# Mutating a nanobody against cytidine deaminase

The starting design was a 113-residue nanobody that sat against cytidine deaminase with all three of its complementarity-determining regions (CDRs) and part of its framework. Every structure and binding effect described here was predicted by a model, and none was measured.

Target sequence: MNVSLDAKHRLIRLACEVRKHAYAPYSNYLVGAALLTKEGAIFSGCNVENASYGLTCCAERVAIFKAVSEKALEWLAMAIVTKDGGAPCGACRQVMNEFNSDLLVLLGDEKGNLLREMTLKQLLPDAFGPYNLNLTHGLNATT

Starting binder: DVQLQASGGGSVQAGGSLRLSCVASQNISDFLSIGWYRQVPGSQRERVALILDGEPDIAGSVEGRFTISRDNAKNSIYLQMNNLKPEDSAVYYCRAADVKTYWGQGTQVTVSS

Computed backbone of the complex, before any changes:
């Protein structure tokens, strides 16, 4: 199922809005994310930093955890907005890959521009995932 | 604040047809997703048919029997249900979503054998 340009821009705009809520007093690096599910629901999140830096939760994972908590496990696209359109960190790529290696990732800037789009496979090639542990449900979208 | 008003439920014999309607209080093209779910008491709501990002998405259990359509001028969506079976008996809910999810009050469909 293809995601329309209008839907892509809507996700970017929602990610821009939630980015403003980020709790990032240590880095001042605000990130917003908007996750579109196959049922048309959108789950958004922003980064939540912690003084113990290893406990920091990225925007992408906040959005994912909300979706999973509501049993929304099938996704179409994730918009991620930073100041300049930067890509997600490796940890967030790994968490996204647990559920959908073909996930469309949209990168935008704080002005709401859609700068890049790529698949998670492009962001995390030859990834370790459920298939490597003999769990095939995430691989049924091959045909 | 979006309001969804569902109607068209009722009782019908197996093999019969019903058409459900849902009227929205605003332009239905504003939603990424709009469509129908159903629920049997004691079970989770299940997807029946959606228009998702402009494309119909019909659940396998009703494929070939149910059709979803929309009329943007009337802010309405429709579920045409043909060849109804007793297992189609449920409360049918209209749902619209993008940032928020909105539900109608539901309409009862009862199919007797």
């Amino acid at each position: 199922m293809n995601v329309s340009l209008d839907a892509k821009h809507r996700l970017i705009r929602l990610a821009c809005e939630v980015r403003k809520h980020a709790y990032a007093p240590y880095s001042n690096y605000l990130v917003g994310a908007a996750l579109l599910t196959k049922e048309g629901a959108i789950f958004s999140g922003c980064n939540v930093e912690n003084a113990s830096y290893g406990l920091t939760c990225c925007a992408e994972r906040v959005a994912i955890f909300k979706a999973v908590s509501e049993k929304a496990l099938e996704w179409l696209a994730m918009a991620i907005v930073t100041k300049d359109g930067g890509a997600p960190c490796g940890a967030c790529r790994q968490v996204m890959n647990e559920f959908n290696s073909d996930l469309l990732v949209l990168l935008g800037d704080e002005k709401g521009n859609l700068l890049r789009e790529m698949t998670l496979k492009q962001l995390l090639p030859d990834a370790f995932g459920p298939y490597n542990l003999n769990l095939t449900h995430g691989l049924n979208a091959t045909t | 604040d979006v309001q969804l008003q569902a109607s068209g439920g009722g009782s019908v014999q197996a093999g019969g047809s019903l058409r459900l309607s849902c009227v929205a209080s605003q332009n239905i093209s504003d939603f990424l997703s709009i469509g129908w779910y159903r629920q049997v008491p004691g079970s989770q709501r299940e997807r029946v048919a959606l228009i998702l990002d402009g494309e119909p998405d019909i659940a396998g259990s009703v494929e070939g029997r149910f059709t979803i359509s929309r009329d943007n001028a009337k802010n309405s969506i429709y579920l045409q249900m043909n060849n109804l079976k007793p297992e189609d008996s449920a409360v049918y809910y209209c749902r619209a979503a993008d940032v928020k999810t909105y539900w109608g009050q539901g309409t009862q469909v009862t199919v007797s054998s």

Residues are numbered sequentially along each chain, not by an antibody scheme.

The target loop carrying K38 and E39 met several parts of the binder. Framework residue Y37 hydrogen-bonded to target E39, while S33 in CDR1 and R95 in CDR3 bonded to that glutamate's backbone. CDR2 lay against the same loop and the target's N-terminal segment. CDR1 and CDR3 also reached the target helix bearing R10 and L14, and the strand running from G40 to I42.

Each round mutated the incumbent, meaning the best binder design up to that point.

## Round 1: L32->W/L50->Y/D53->W

Three binder residues became aromatic. L32 in CDR1 had rested on target L36 and I42. In CDR2, L50 had lain against target E39, and D53 had hydrogen-bonded to the backbone and side chain of target S4.

In this variant, predicted recognition of the target was far poorer. No reliable pose emerged. The added bulk may have crowded the interface, but no single mutation could be blamed.

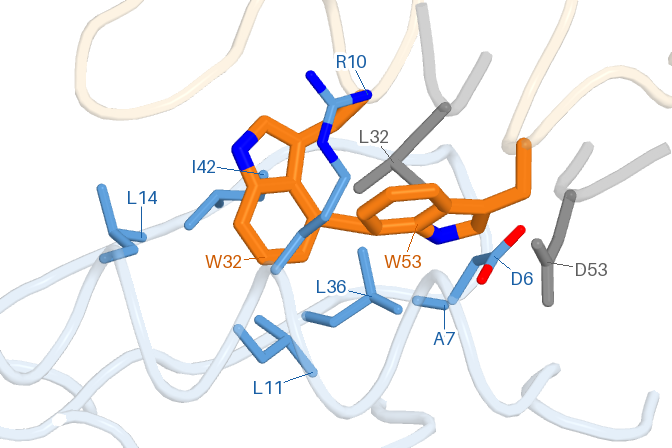
L32->W and D53->W, with old side chains in gray, new ones in orange, and target residues including A7, R10, L36 and I42 in blue. In every panel, a dashed line is a polar contact in that particular model; some don't hold up in repeat predictions, and the text doesn't count them.

## Round 2: D53->W

Binder D53, the partner of target S4, was changed to tryptophan alone.

Computed affinity was far lower than the incumbent's, and the binder could not be placed with confidence. This mutation was therefore damaging by itself, probably because a large indole could not reproduce the carboxylate's hydrogen bonds.

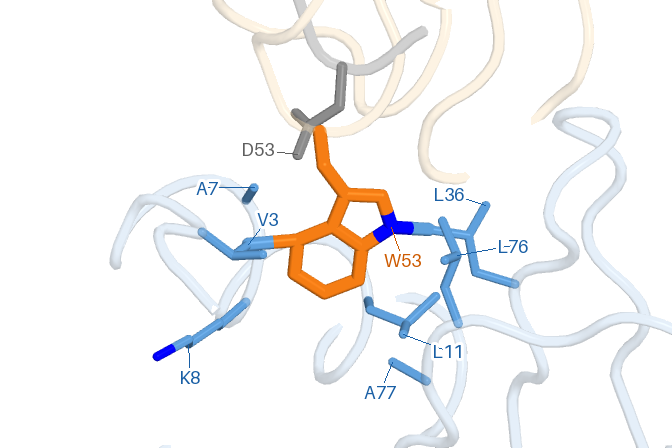
D53->W with target V3, A7, L36 and L76.

## Round 3: D30->W/S33->R/L50->I

In CDR1, D30 had bonded through its backbone to target R10, and S33 had touched target G40 while bonding to E39. Binder L50 had also contacted that glutamate.

With these mutations in place, the binder was predicted to bind much worse. Its position was uncertain. Arginine may have been too large for the serine's space, though its effect was not isolated.

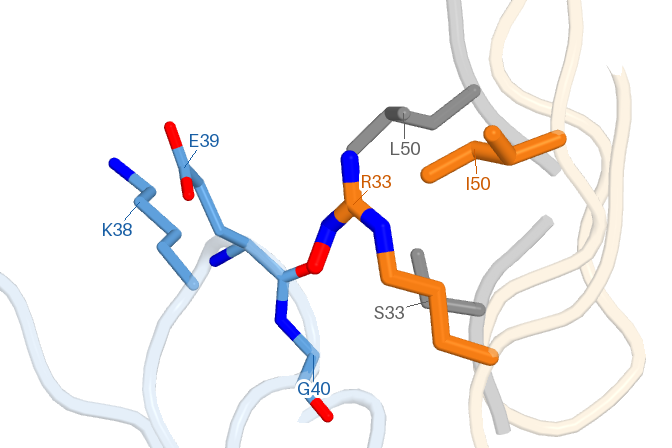
S33->R and L50->I with target K38, E39 and G40.

## Round 4: D57->I

D57 in CDR2, which had only grazed target M1 and K38, became isoleucine.

With D57->I, the binder was expected to bind less avidly. The isoleucine settled against target M1, and binder R47 gained a salt bridge to target E39, but binder L50 lost its contact with that glutamate. The rearrangement apparently cost more than the new contacts returned.

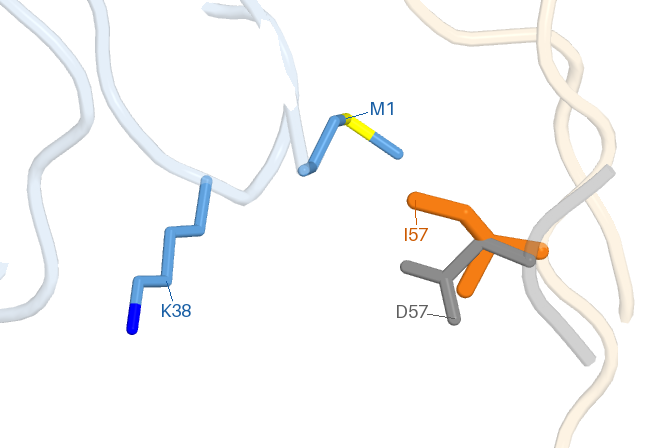
D57->I with target M1 and K38.

## Round 5: G54->E

G54 in CDR2, which had no persistent contact with the target, became glutamate.

Modelled recognition remained about the same, and the incumbent stayed. The glutamate found no lasting partner either, although binder D53 now touched target A7. Position 54 probably tolerated the charge because it lay outside the contact surface.

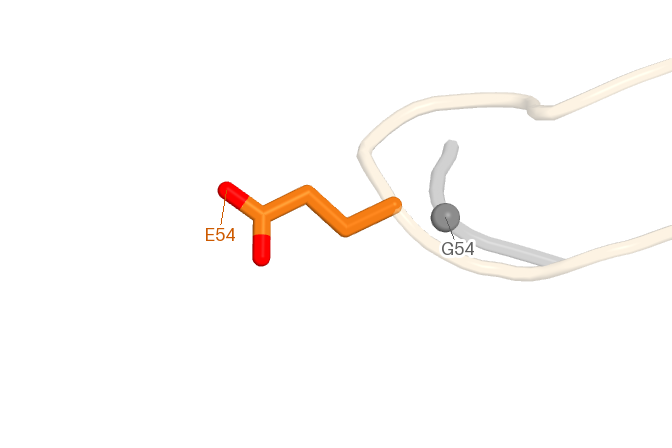
G54->E, with no target residue near enough to draw.

## Round 6: L52->I/D53->S/D57->E

All three mutations fell in CDR2. L52 had pressed against target M1 and K38, D57 had brushed the same pair, and D53 had bonded to target S4.

Predicted affinity fell far below the incumbent's, with no dependable pose to inspect. Weakened bonding to target S4 was one possible cause, but the mutations could not be separated.

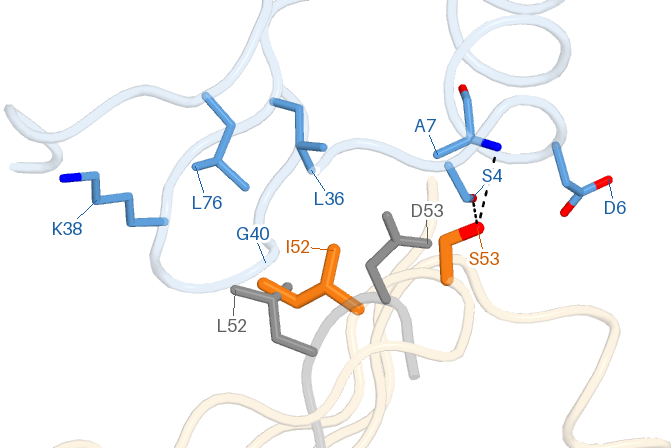
L52->I and D53->S with target S4, A7, K38 and L76.

## Round 7: F31->M

F31 in CDR1, in glancing contact with target R10, became methionine.

With F31->M in place, the modelled binder plausibly bound about as well as before, and the mutation was not kept. Methionine touched target R10 just as lightly, suggesting that the aromatic ring had contributed little.

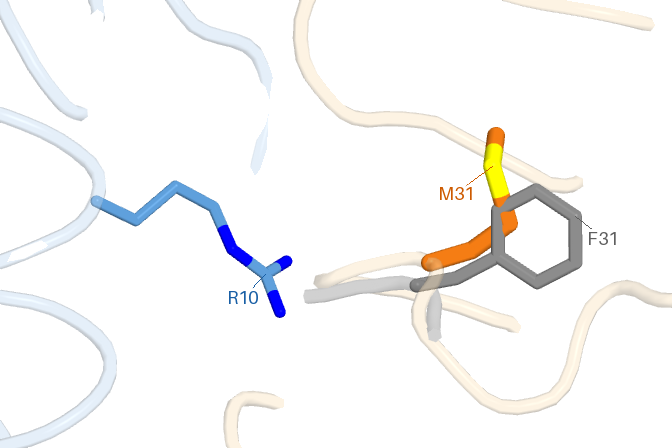
F31->M with target R10.

## Round 8: L52->R

Arginine replaced binder L52, which had leaned on target M1 and K38.

The binder was now expected to bind far less avidly, and no convincing complex was obtained. A long, positive side chain probably suited neither the leucine's packing role nor the charge of the nearby target lysine.

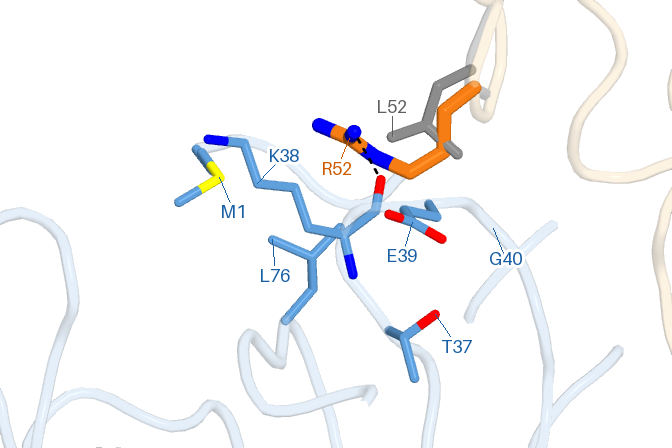
L52->R with target M1, K38, E39 and L76.

## Round 9: D30->E/S33->A/V99->T

Binder D30 had made a backbone hydrogen bond to target R10, and binder S33 had engaged target E39 and G40. V99 in CDR3 had rested on target L14.

Predicted recognition was better, and this variant became the incumbent. Binder E30 kept the backbone bond and T99 kept the leucine contact. A33 still touched target G40 but gave up the hydrogen bond to target E39. That bond seemed dispensable, yet the contacts did not explain the gain or assign it to one mutation.

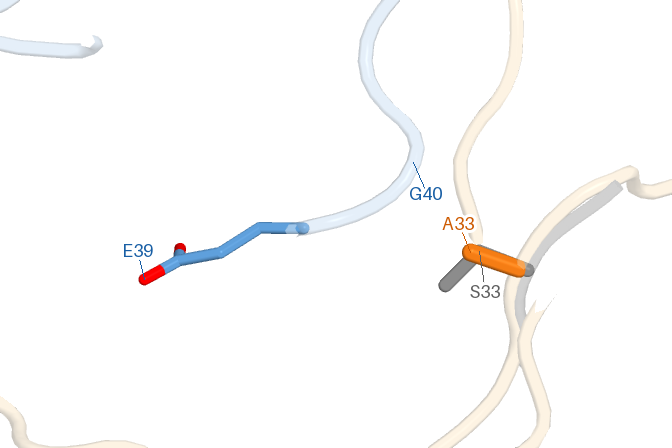
S33->A with target E39 and G40.

## Round 10: R95->S

In the new incumbent, binder R95 lay along target E39 and hydrogen-bonded to its backbone. It was shortened to serine.

Computed affinity was far lower than the incumbent's, and the pose became unreliable. Serine was probably too short to supply either the bond or the packing.

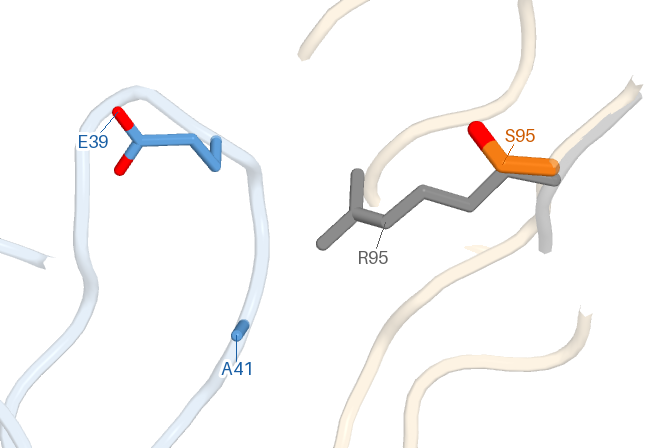
R95->S with target E39 and A41.

## Round 11: A33->D

Binder A33, which sat against target G40, became aspartate.

With A33->D in place, binding was predicted to be much worse. No trustworthy placement was found. A carboxylate here would probably be partly buried and close to negatively charged target E39, penalties that neutral serine and alanine avoided.

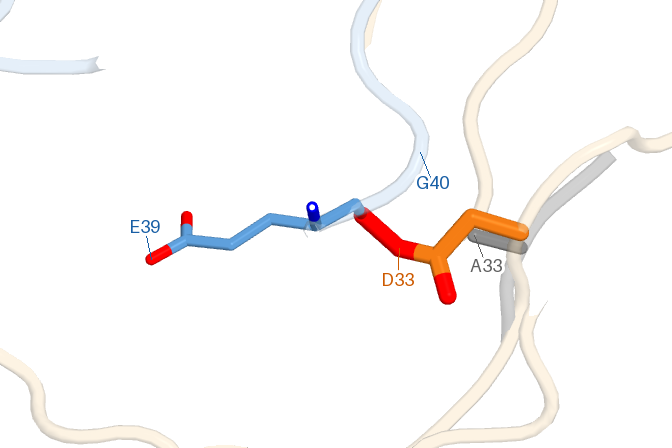
A33->D with target E39 and G40.

## Round 12: L50->V/A97->G/D98->E

Binder L50 had contacted target E39. In CDR3, A97 had skimmed target G40, while D98 had formed a salt bridge with target R10 and a backbone-to-backbone hydrogen bond with target I42.

The variant was expected to bind less avidly and was set aside. E98 kept both interactions and added packing against target I42, and G97 remained in light contact. V50 no longer reached the target consistently, a possible cause that this combination could not establish.

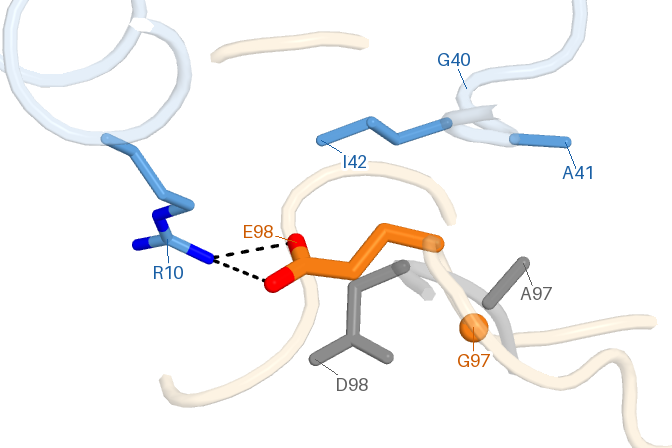
A97->G and D98->E with target R10, G40, A41 and I42.

## Round 13: D53->L

Binder D53, still hydrogen-bonded to target S4, became leucine.

Modelled recognition was far poorer, and the binding geometry was unresolved. Leucine branches like aspartate but has no side-chain hydrogen-bond acceptor, suggesting that a similar shape was not enough here.

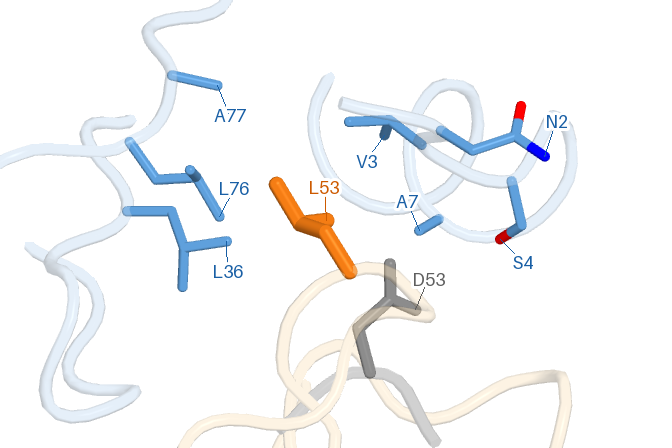
D53->L with target V3, S4, A7 and L36.

## Round 14: L52->E

Glutamate replaced binder L52 at its contact with target M1 and K38.

Predicted affinity dropped far below the incumbent's, without a credible pose. Glutamate might in principle have paired with the target lysine, but both charges had now fared badly here. The position seemed to call for nonpolar packing.

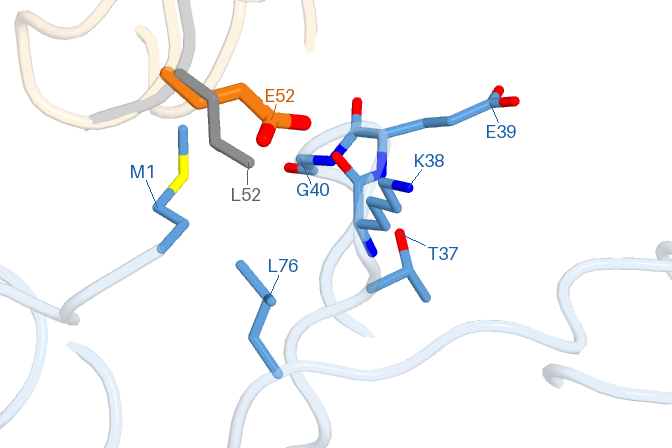
L52->E, laid onto the earlier design's pose, with target M1, K38, E39 and L76.

## Round 15: D53->T

Binder D53 became threonine, exchanging the carboxylate that bonded to target S4 for a hydroxyl on a branched side chain.

With D53->T in place, the binder was computed to bind much worse and could not be positioned reliably. Polarity alone seemed insufficient; the bonds probably depended on aspartate's reach and geometry.

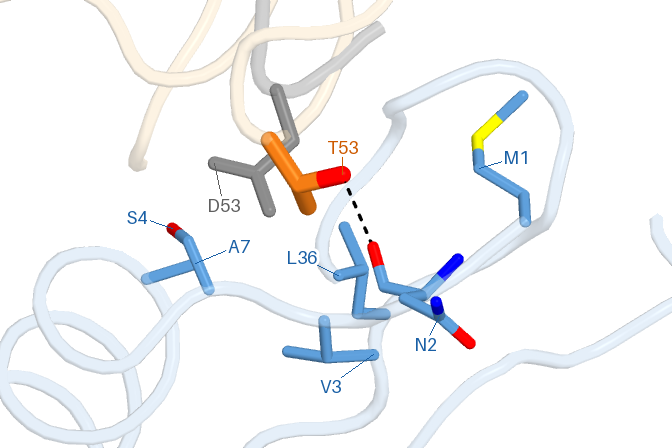
D53->T with target M1, V3, S4 and A7.

## Round 16: D98->G

Glycine replaced binder D98, which had paired its charge with target R10 and its backbone with target I42.

With D98->G, the binder was expected to bind more avidly, and it became the incumbent. The salt bridge disappeared while the backbone bond survived. Exposed salt bridges often yield little once the cost of displacing water is paid, and glycine may have eased the backbone pairing. The contacts alone did not account for the gain.

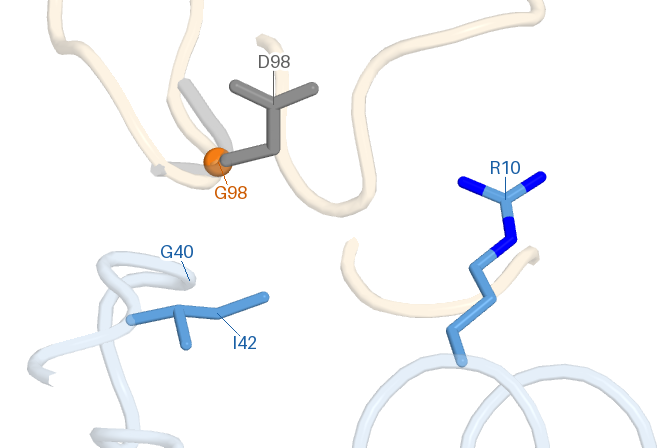
D98->G with target R10, G40 and I42.

## Round 17: L50->H/L52->I/D53->G

In this incumbent, binder L50 touched target E39, and binder L52 lay against target M1, K38 and L76. Binder D53 both packed against and bonded to target S4.

Predicted recognition was poorer, so the incumbent stood. H50 still touched target E39, I52 contacted target M1 and G40, and G53 bonded to target S4 through its own backbone. Binder L32 gained contact with target A7, but binder E30 lost its bond to target R10. The interface seemed to have shifted, with no single mutation clearly responsible.

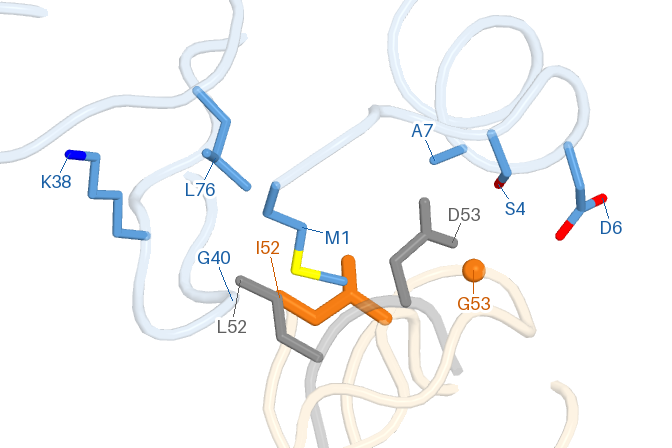
L52->I and D53->G with target M1, S4, K38, G40 and L76.

## Round 18: L32->M

Binder L32, by now resting only on target I42, became methionine.

Computed affinity was higher than the incumbent's, and the mutation was kept. M32 traded that contact for target A7, R10, L36 and G40, while binder A33 lost its contact with target G40. The flexible, unbranched side chain probably fitted better between the target's helix and strands.

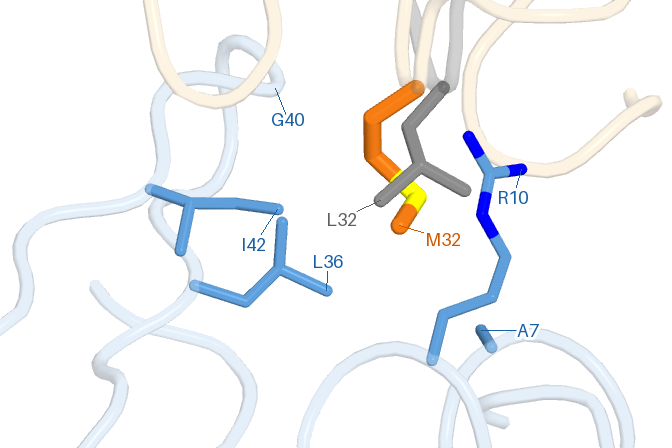
L32->M with target A7, R10, L36, G40 and I42.

## The resulting design and what the target favored

The best design came from round 18 and carried D30->E/L32->M/S33->A/D98->G/V99->T. It was predicted to bind far better than the starting design, and its interface was modelled with confidence.

Final binder: DVQLQASGGGSVQAGGSLRLSCVASQNISEFMAIGWYRQVPGSQRERVALILDGEPDIAGSVEGRFTISRDNAKNSIYLQMNNLKPEDSAVYYCRAAGTKTYWGQGTQVTVSS

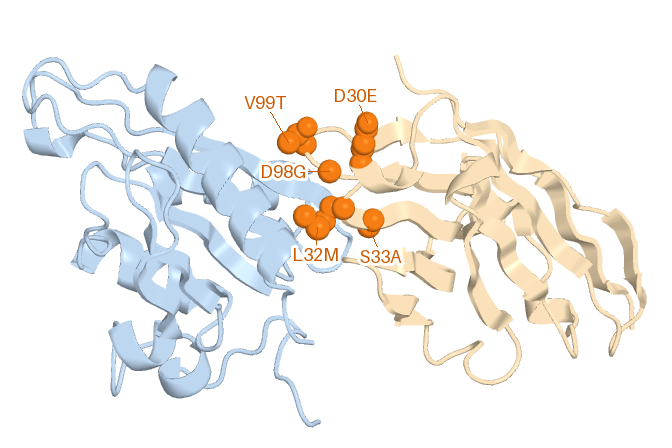
The whole final complex, with the target in pale blue, the binder in pale orange, and side chains that differ from the start as orange spheres.

The predictions favored keeping the binder's polar anchors: aspartate at 53 for target S4, and arginine at 95 for the backbone of target E39. Binder Y37 also held that glutamate, although it was never varied. Nonpolar packing was best supplied by leucine at 52, against target K38 and L76, and by methionine at 32, between helix and strands.

Small residues suited the approach to the target strand. The favored binder had alanine at 33, alanine at 97 against target G40, and glycine at 98 pairing with the backbone of target I42. At the helix, binder E30 bonded through its backbone to target R10 and binder T99 touched target L14, though neither mutation was tested alone.

The predictions argued against charge at binder position 52, aspartate at 33, isoleucine at 57, shortening R95 to serine, and every tested replacement of D53. Peripheral positions 31 and 54 tolerated the mutations tried without benefit. Overall, the models appeared to favor close fit and well-placed hydrogen bonds over salt bridges.